Minibinder design against a HIT zinc finger from Acidilobales

The target is a HIT zinc finger from the archaeal order Acidilobales, and the sequence used may be one domain of a larger protein.

Target sequence: MSGTCEICHVREARYVCRLCGRRVCEEHFDKEKGLCVICSSSLCELCGVRLAVTYCPVCGRLVCYEDSVQVDNVRRVCRECYAKGLTKPSPENKDAYLSGAVRLAKRLIRVSSTKG

The site spans a helical stretch from target K94 to I109, a strand carrying V53 to Y55, and nearby residues including C20, R22, I38, V74 and R75. The binder is a 76-residue design with four helices.

Starting binder: MKEEKLEEAESIFEKIMKQEPGLNELIEEFQELFNELKEEVQKEDPFAYRKMLGMNILFNAMVFTGDYEKAFKEFQ

A model of the two together, with the target as the first chain:
Amino acid sequence: MSGTCEICHVREARYVCRLCGRRVCEEHFDKEKGLCVICSSSLCELCGVRLAVTYCPVCGRLVCYEDSVQVDNVRRVCRECYAKGLTKPSPENKDAYLSGAVRLAKRLIRVSSTKG
Amino acid sequence: MKEEKLEEAESIFEKIMKQEPGLNELIEEFQELFNELKEEVQKEDPFAYRKMLGMNILFNAMVFTGDYEKAFKEFQ
């Protein structure tokens, strides 16, 4: 039985994300990667292949485990920032980064809620 | 078992969102659990992985910005 897109809940689902298994419409499917837009926007920005495990606190890029370095008990930074000796966020980017990270987190945690 | 560890991760998440004492320790515990599970969960349960990734992203943003209250409020 076909259903509606699990992201927008409006258009007909026509694709299945190879990573999360959501059925999504054409507008919420990244055809180049074969992923829904939520998963494709969660890929490591350094390798483009593995899913991110963290949001680098210095540059704000999503990075996978292999392209990040643990710098204390709770934080990882991307390899590029670590190589530059950078382990702390710049103050001027903090608020925008926080809001963007929270928005992404809500979408990843709340599977189908676009009406909430 | 994977299901039991996923339930543990959700329990830790709830404690953190309630701002229980020992927040840094709870976040560390969550990250250790996420690291244990991510490879297995990514391949066998992508929905659970995506959920855990989202939790980890939230916690990292809280820690690196220091704005826990703003994060909690915006998450709701």
């Amino acid at each position: 039985m076909s259903g509606t897109c699990e992201i927008c809940h409006v258009r007909e689902a026509r694709y299945v994300c190879r990573l999360c298994g959501r059925r999504v419409c054409e507008e919420h499917f990244d055809k180049e990667k074969g992923l829904c837009v939520i998963c494709s926007s969660s890929l490591c920005e350094l390798c483009g292949v593995r899913l991110a495990v963290t949001y680098c606190p210095v540059c704000g890029r999503l990075v996978c485990y292999e392209d990040s370095v643990q710098v204390d008990n709770v934080r990882r930074v991307c390899r590029e920032c670590y190589a530059k000796g950078l382990t702390k966020p710049s103050p001027e980017n903090k608020d925008a980064y926080l809001s963007g990270a929270v928005r992404l987190a809500k979408r990843l945690i709340r599977v189908s809620s676009t009406k909430g | 078992m994977k299901e039991e560890k996923l339930e543990e991760a959700e329990s830790i998440f709830e404690k953190i969102m309630k701002q229980e004492p020992g927040l840094n320790e709870l976040i560390e515990e969550f990250q250790e659990l996420f690291n244990e599970l991510k490879e297995e969960v990514q391949k066998e349960d992508p929905f659970a992985y995506r959920k855990m990734l989202g939790m980890n992203i939230l916690f990292n943003a809280m820690v690196f910005t220091g704005d826990y209250e703003k994060a909690f409020k915006e998450f709701q």

All structures and effects here come from a prediction model rather than measurement, and real binding may differ. Substitutions are always in the binder, and each variant is compared with its parent, the best design up to that point.

I57T, in helix 3, leaves predicted affinity about the same. Binder I57 lies against target A101 and L104, while the smaller, more polar threonine reaches only A101. The L104 contact appears dispensable, and the starting design remains the parent.

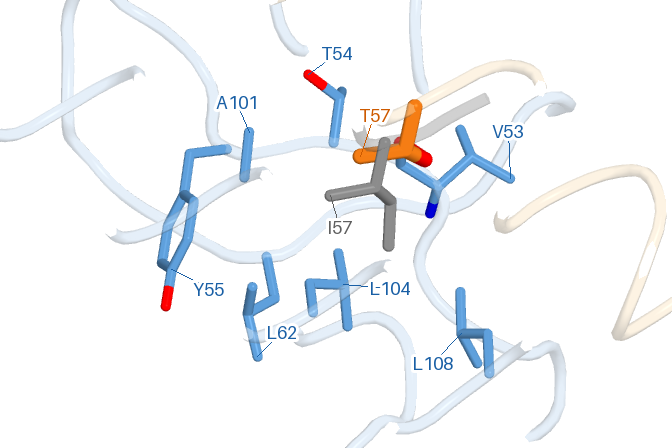
I57T near target A101 and L104, with the old side chain gray, the new one orange and target residues blue. These views use one predicted model apiece and draw its polar contacts as dashes; the description keeps to bonds found in a majority of the models.

T65Q with K70Q makes no appreciable difference in the prediction. At the end of helix 3, glutamine still touches target K94 and L98 but loses T65's contact with Y97 and backbone hydrogen bond to K94. In helix 4, the neutral Q70 stays against target L98 without the salt bridge to D95. Neither polar link seems essential, and the parent is unchanged.

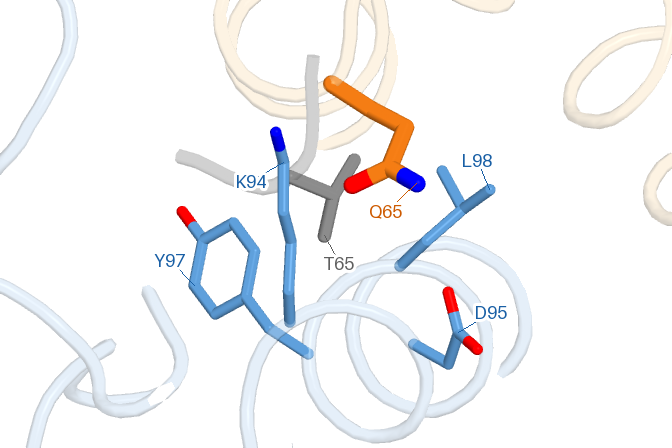
T65Q beside target K94, Y97 and L98.

Q42H with F75Y is predicted to boost binding. Binder Q42, in helix 2, has no steady contact, whereas histidine sets its ring against target L19 and L51. Near the binder's C-terminus, tyrosine gives up phenylalanine's contact with target V102 but keeps K106, I109 and the backbone hydrogen bond to R110. The new histidine contacts are a plausible cause, though the two effects cannot be separated. This variant becomes the parent.

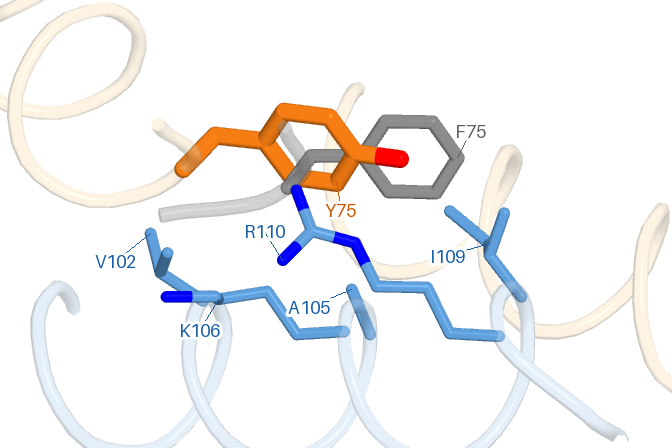
F75Y among target V102, K106, I109 and R110.

Combining N60Y, E74Y and Y75V brings a large predicted loss. Binder N60, in helix 3, trades a hydrogen bond to target T54 for contact with V74 and R75. Y74 lacks the glutamate's hydrogen bonds to target S99 and K106, and the short V75 only grazes I109. Lost polar links and a loosened helix 4 may both contribute.

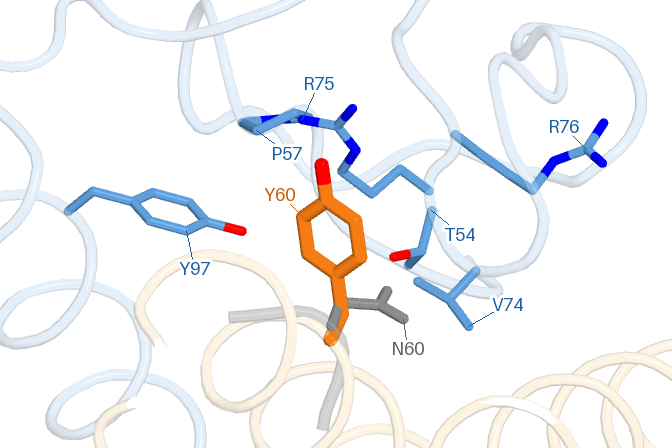
N60Y near target T54, V74 and R75.

With N60P, E74Q and Y75L at the same positions, predicted affinity decreases. Proline loses the hydrogen bond to target T54 and may strain helix 3. Q74 keeps the backbone bond to target K106 but not the bond to S99, and L75 merely brushes V102 and K106. That retained bond might help explain the milder loss, but neither set of substitutions is kept.

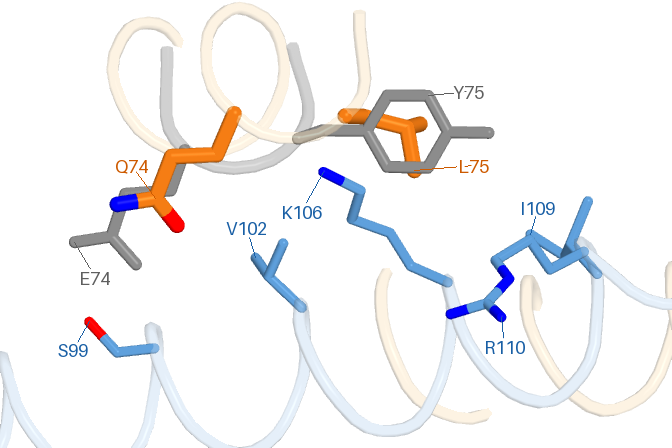
E74Q and Y75L near target S99, V102 and K106.

The variant carrying H42M, F47E and Y75F comes out behind in the prediction. M42 touches target C39 and L51 instead of L19 and L51, and F75 keeps the tyrosine's contacts while adding V102. The sharpest change is early in helix 3, where binder F47 covers target I7, I38 and V111 and glutamate scarcely reaches I38. A charge probably suits this nonpolar patch poorly, though it is not tested alone.

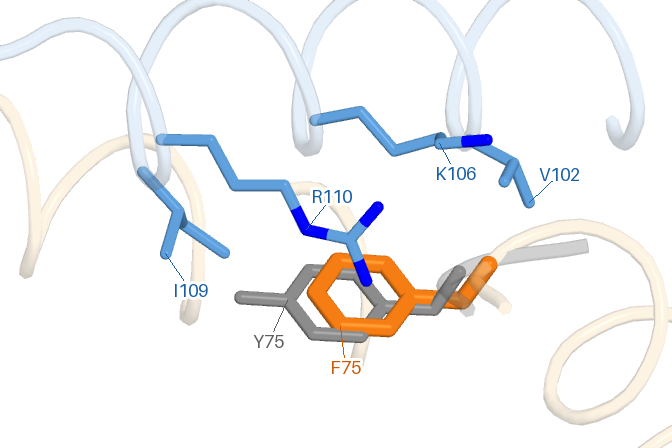
Y75F beside target V102, K106, I109 and R110.

F47I with G54T is predicted to destabilize the complex greatly. Isoleucine leaves the phenylalanine's nonpolar patch and has only faint contact with target R22. Binder G54, in helix 3, sits close to target A105, L108 and I109. Threonine there presses against A105 and I109, while binder F13, K51 and M55 all lose I109. The added bulk may wedge the helices apart, or the branched isoleucine may fit badly.

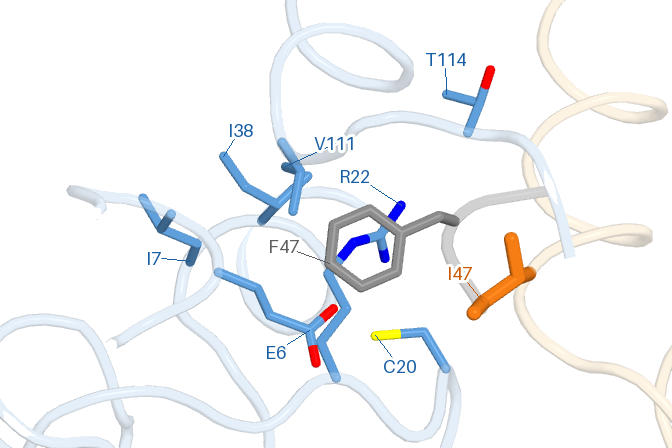
F47I near target I7, R22, I38 and V111.

F47L alone gives a predicted gain. Leucine lets go of target I7 but holds I38 and V111, which neither glutamate nor isoleucine does in the earlier variants. Binder T65 also loses its hydrogen bond to target K94, so the contacts do not explain the gain, although leucine may fit the patch and the helix more comfortably. This variant is the new parent.

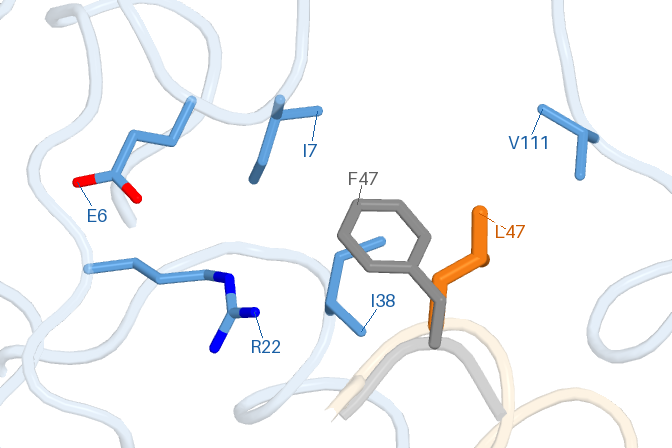
F47L beside target I7, I38 and V111.

Predicted affinity decreases sharply for I27P with Y75F. F75 keeps the tyrosine's packing and adds target V102, with its backbone hydrogen bond moving from R110 to K106. Position 27 has no steady target contact either way, but proline can disrupt helix 2, and that helix's F34 and K38 both lose target V53. This suggests a distorted binder, without ruling out a cost from Y75F.

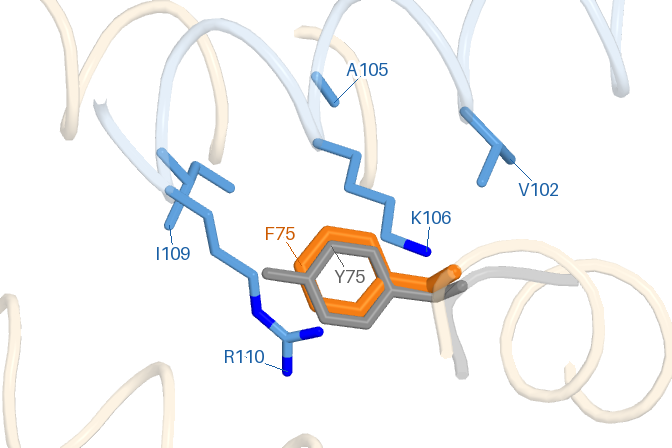
Y75F near target V102, K106 and R110.

Together, I12L, H42M and P46I come out far behind in the prediction. Position 12, in helix 1, stays clear of the target. Binder H42 rests against target L19, C39 and L51, while methionine retains just a weak touch on L51. At the start of helix 3, I46 exchanges the proline's contact with target R22 for C39 and L51, apparently moving into the histidine's space.

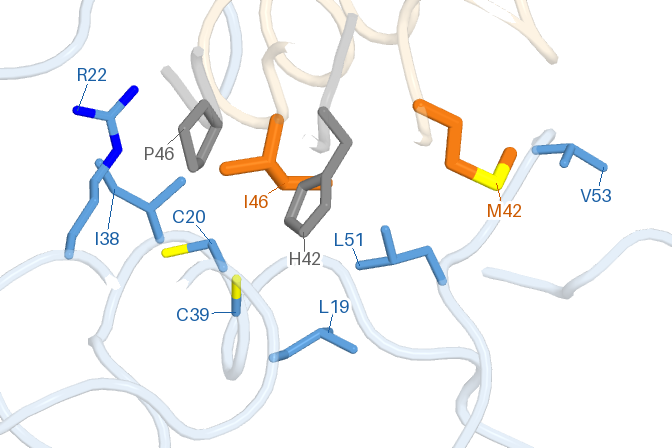
P46I and H42M near target L19, C20, R22, C39 and L51.

P46I by itself is also predicted to diminish binding greatly, so it could account for the preceding result. Isoleucine keeps target C20 and swaps R22 for L51, while binder F34 loses target V53 and binder Y49 loses target S42. Proline suits the first turn of a helix and probably fixes the bend between helices 2 and 3. The parent keeps P46.

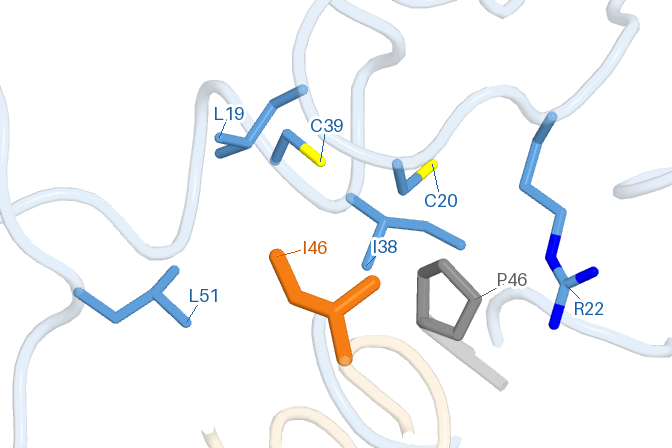
P46I beside target C20, R22 and L51.

With E4K, F64N and E69K, predicted affinity increases. Positions 4 and 69 make no steady target contact, though both reverse charge. Binder F64, late in helix 3, lies among target R75, K88, P89, K94 and Y97. The smaller asparagine touches P57, R75 and Y97 and hydrogen bonds to Y97, while binder E28 and Q31 gain target N73 and V74. A closer, more polar fit is plausible, but the lysines may share the credit. All three pass into the new parent.

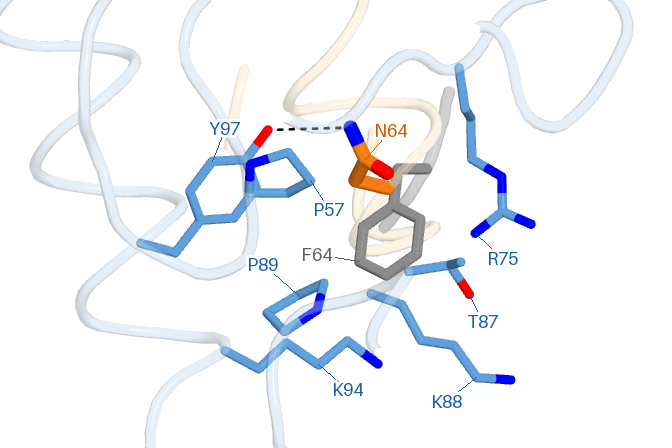
F64N among target P57, R75, P89 and Y97.

F34V, in helix 2, yields a predicted loss. The phenylalanine reaches target V53, whereas valine has no steady contact, and binder K38 loses V53 too. Valine is probably too short to bridge the gap and is also a poorer helix former, so F34 stays.

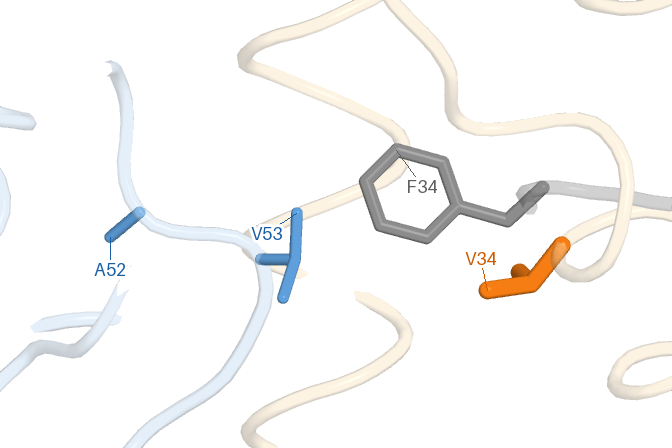
F34V near target A52 and V53.

R50M with E74A is predicted to diminish binding severely. Binder R50, in helix 3, lies along target I38 and L108 and hydrogen bonds to the L108 backbone, while methionine keeps only I38. A74 still touches target V102 but loses the hydrogen bonds to S99 and K106. Both substitutions remove polar links, and either could dominate the loss.

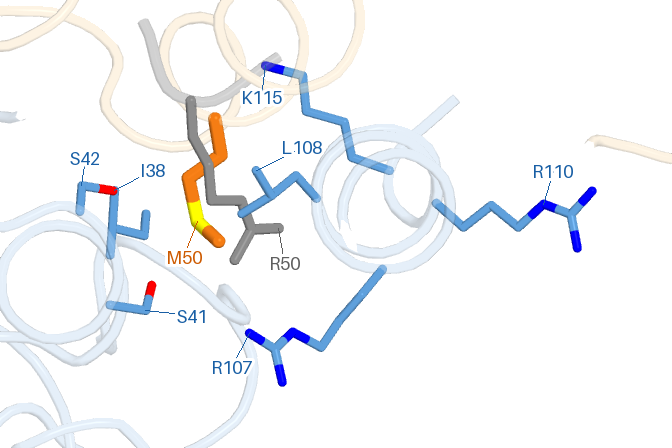
R50M between target I38 and L108.

Q31I with L53R leads to a steep decrease in predicted affinity. In helix 2, isoleucine still touches target V74 but cannot replace Q31's hydrogen bonds to target Q70 and the V74 backbone. Binder L53, in helix 3, nestles among target S42, A52, V53 and L108. Arginine forms hydrogen bonds to S42 and the A52 backbone but loses L108. These probably fail to repay the cost of placing a charge in a largely nonpolar pocket, on top of the changes at position 31.

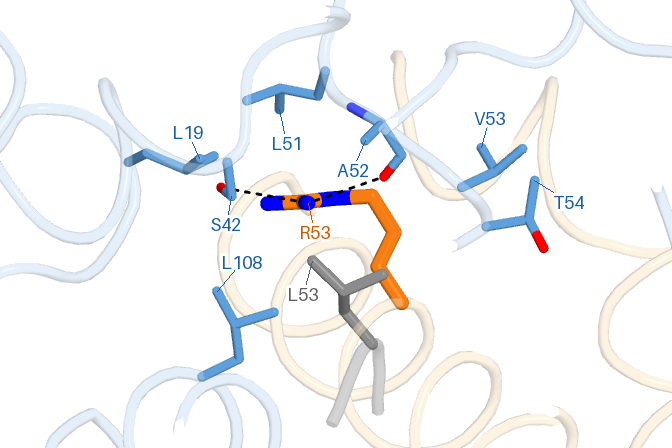
L53R among target S42, A52, V53 and L108.

Y75N alone is predicted to destabilize the complex substantially. Asparagine makes only slight contact with target V102, K106 and I109, and the backbone hydrogen bond to R110 disappears. Binder K70 also loses its salt bridge to target D95, and binder E74 its bond to target S99. The ring appears to seat helix 4, consistent with the losses in the valine and leucine variants.

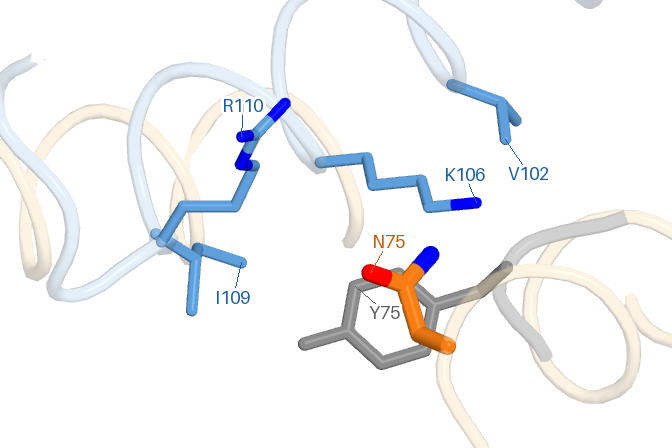
Y75N beside target K106, I109 and R110.

L53Y, L58R and A61I, all in helix 3, produce a large predicted loss. The model cannot place this variant reliably, so its contacts are unknown. In the parent, L53 fills the pocket by target V53, L58 lies near target V102 and A105, and A61 meets target Y97. Enlarging all three may overcrowd the interface.

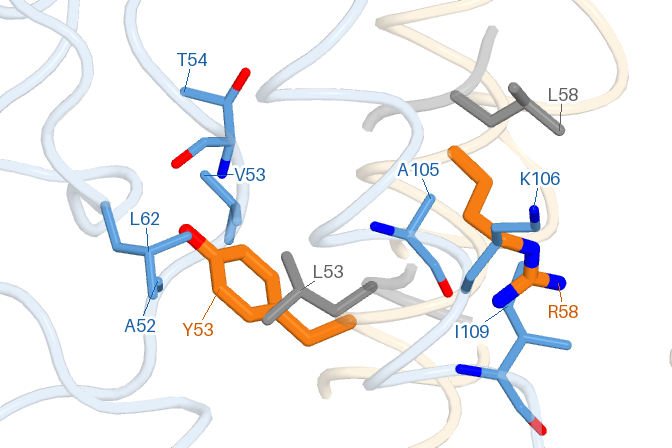
L53Y and L58R laid onto the parent's pose, near target V53, A105 and I109.

The best design carries E4K, Q42H, F47L, F64N, E69K and F75Y. It comes out far ahead of the start in the prediction, with a confidently modelled interface.

Final binder: MKEKKLEEAESIFEKIMKQEPGLNELIEEFQELFNELKEEVHKEDPLAYRKMLGMNILFNAMVNTGDYKKAFKEYQ

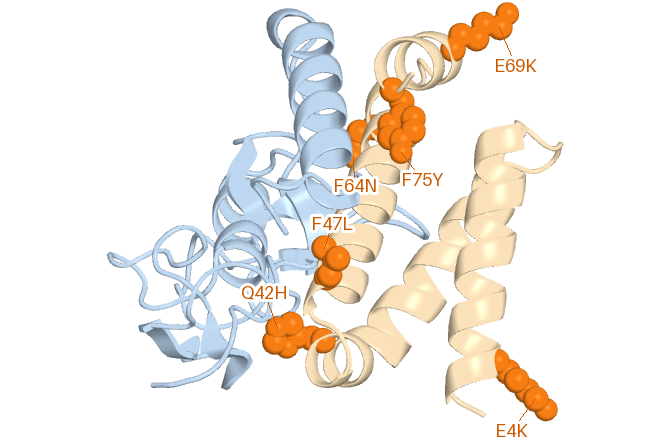
The final complex, with the target pale blue, the binder pale orange and side chains that differ from the start as orange spheres.

The predictions favor a binder with helix 3 lying across the site and helices 2 and 4 supporting it. Single substitutions give the firmest guidance: proline at 46 by target C20 and R22, leucine at 47 against target I38 and V111, a large nonpolar side chain at 34 reaching target V53, and an aromatic ring at 75 against target K106, I109 and R110.

Combined substitutions give weaker support for H42 by target L19 and L51, L53 in its nonpolar pocket, a small residue at 54, and hydrogen bonds from Q31, R50, N60, N64 and E74. Binder positions 57, 65 and 70 tolerate the polar replacements tried. The predictions discourage non-aromatic residues at 75, charges at 47 or 53, prolines in the middle of helices, and added bulk where helix 3 already lies close to the target.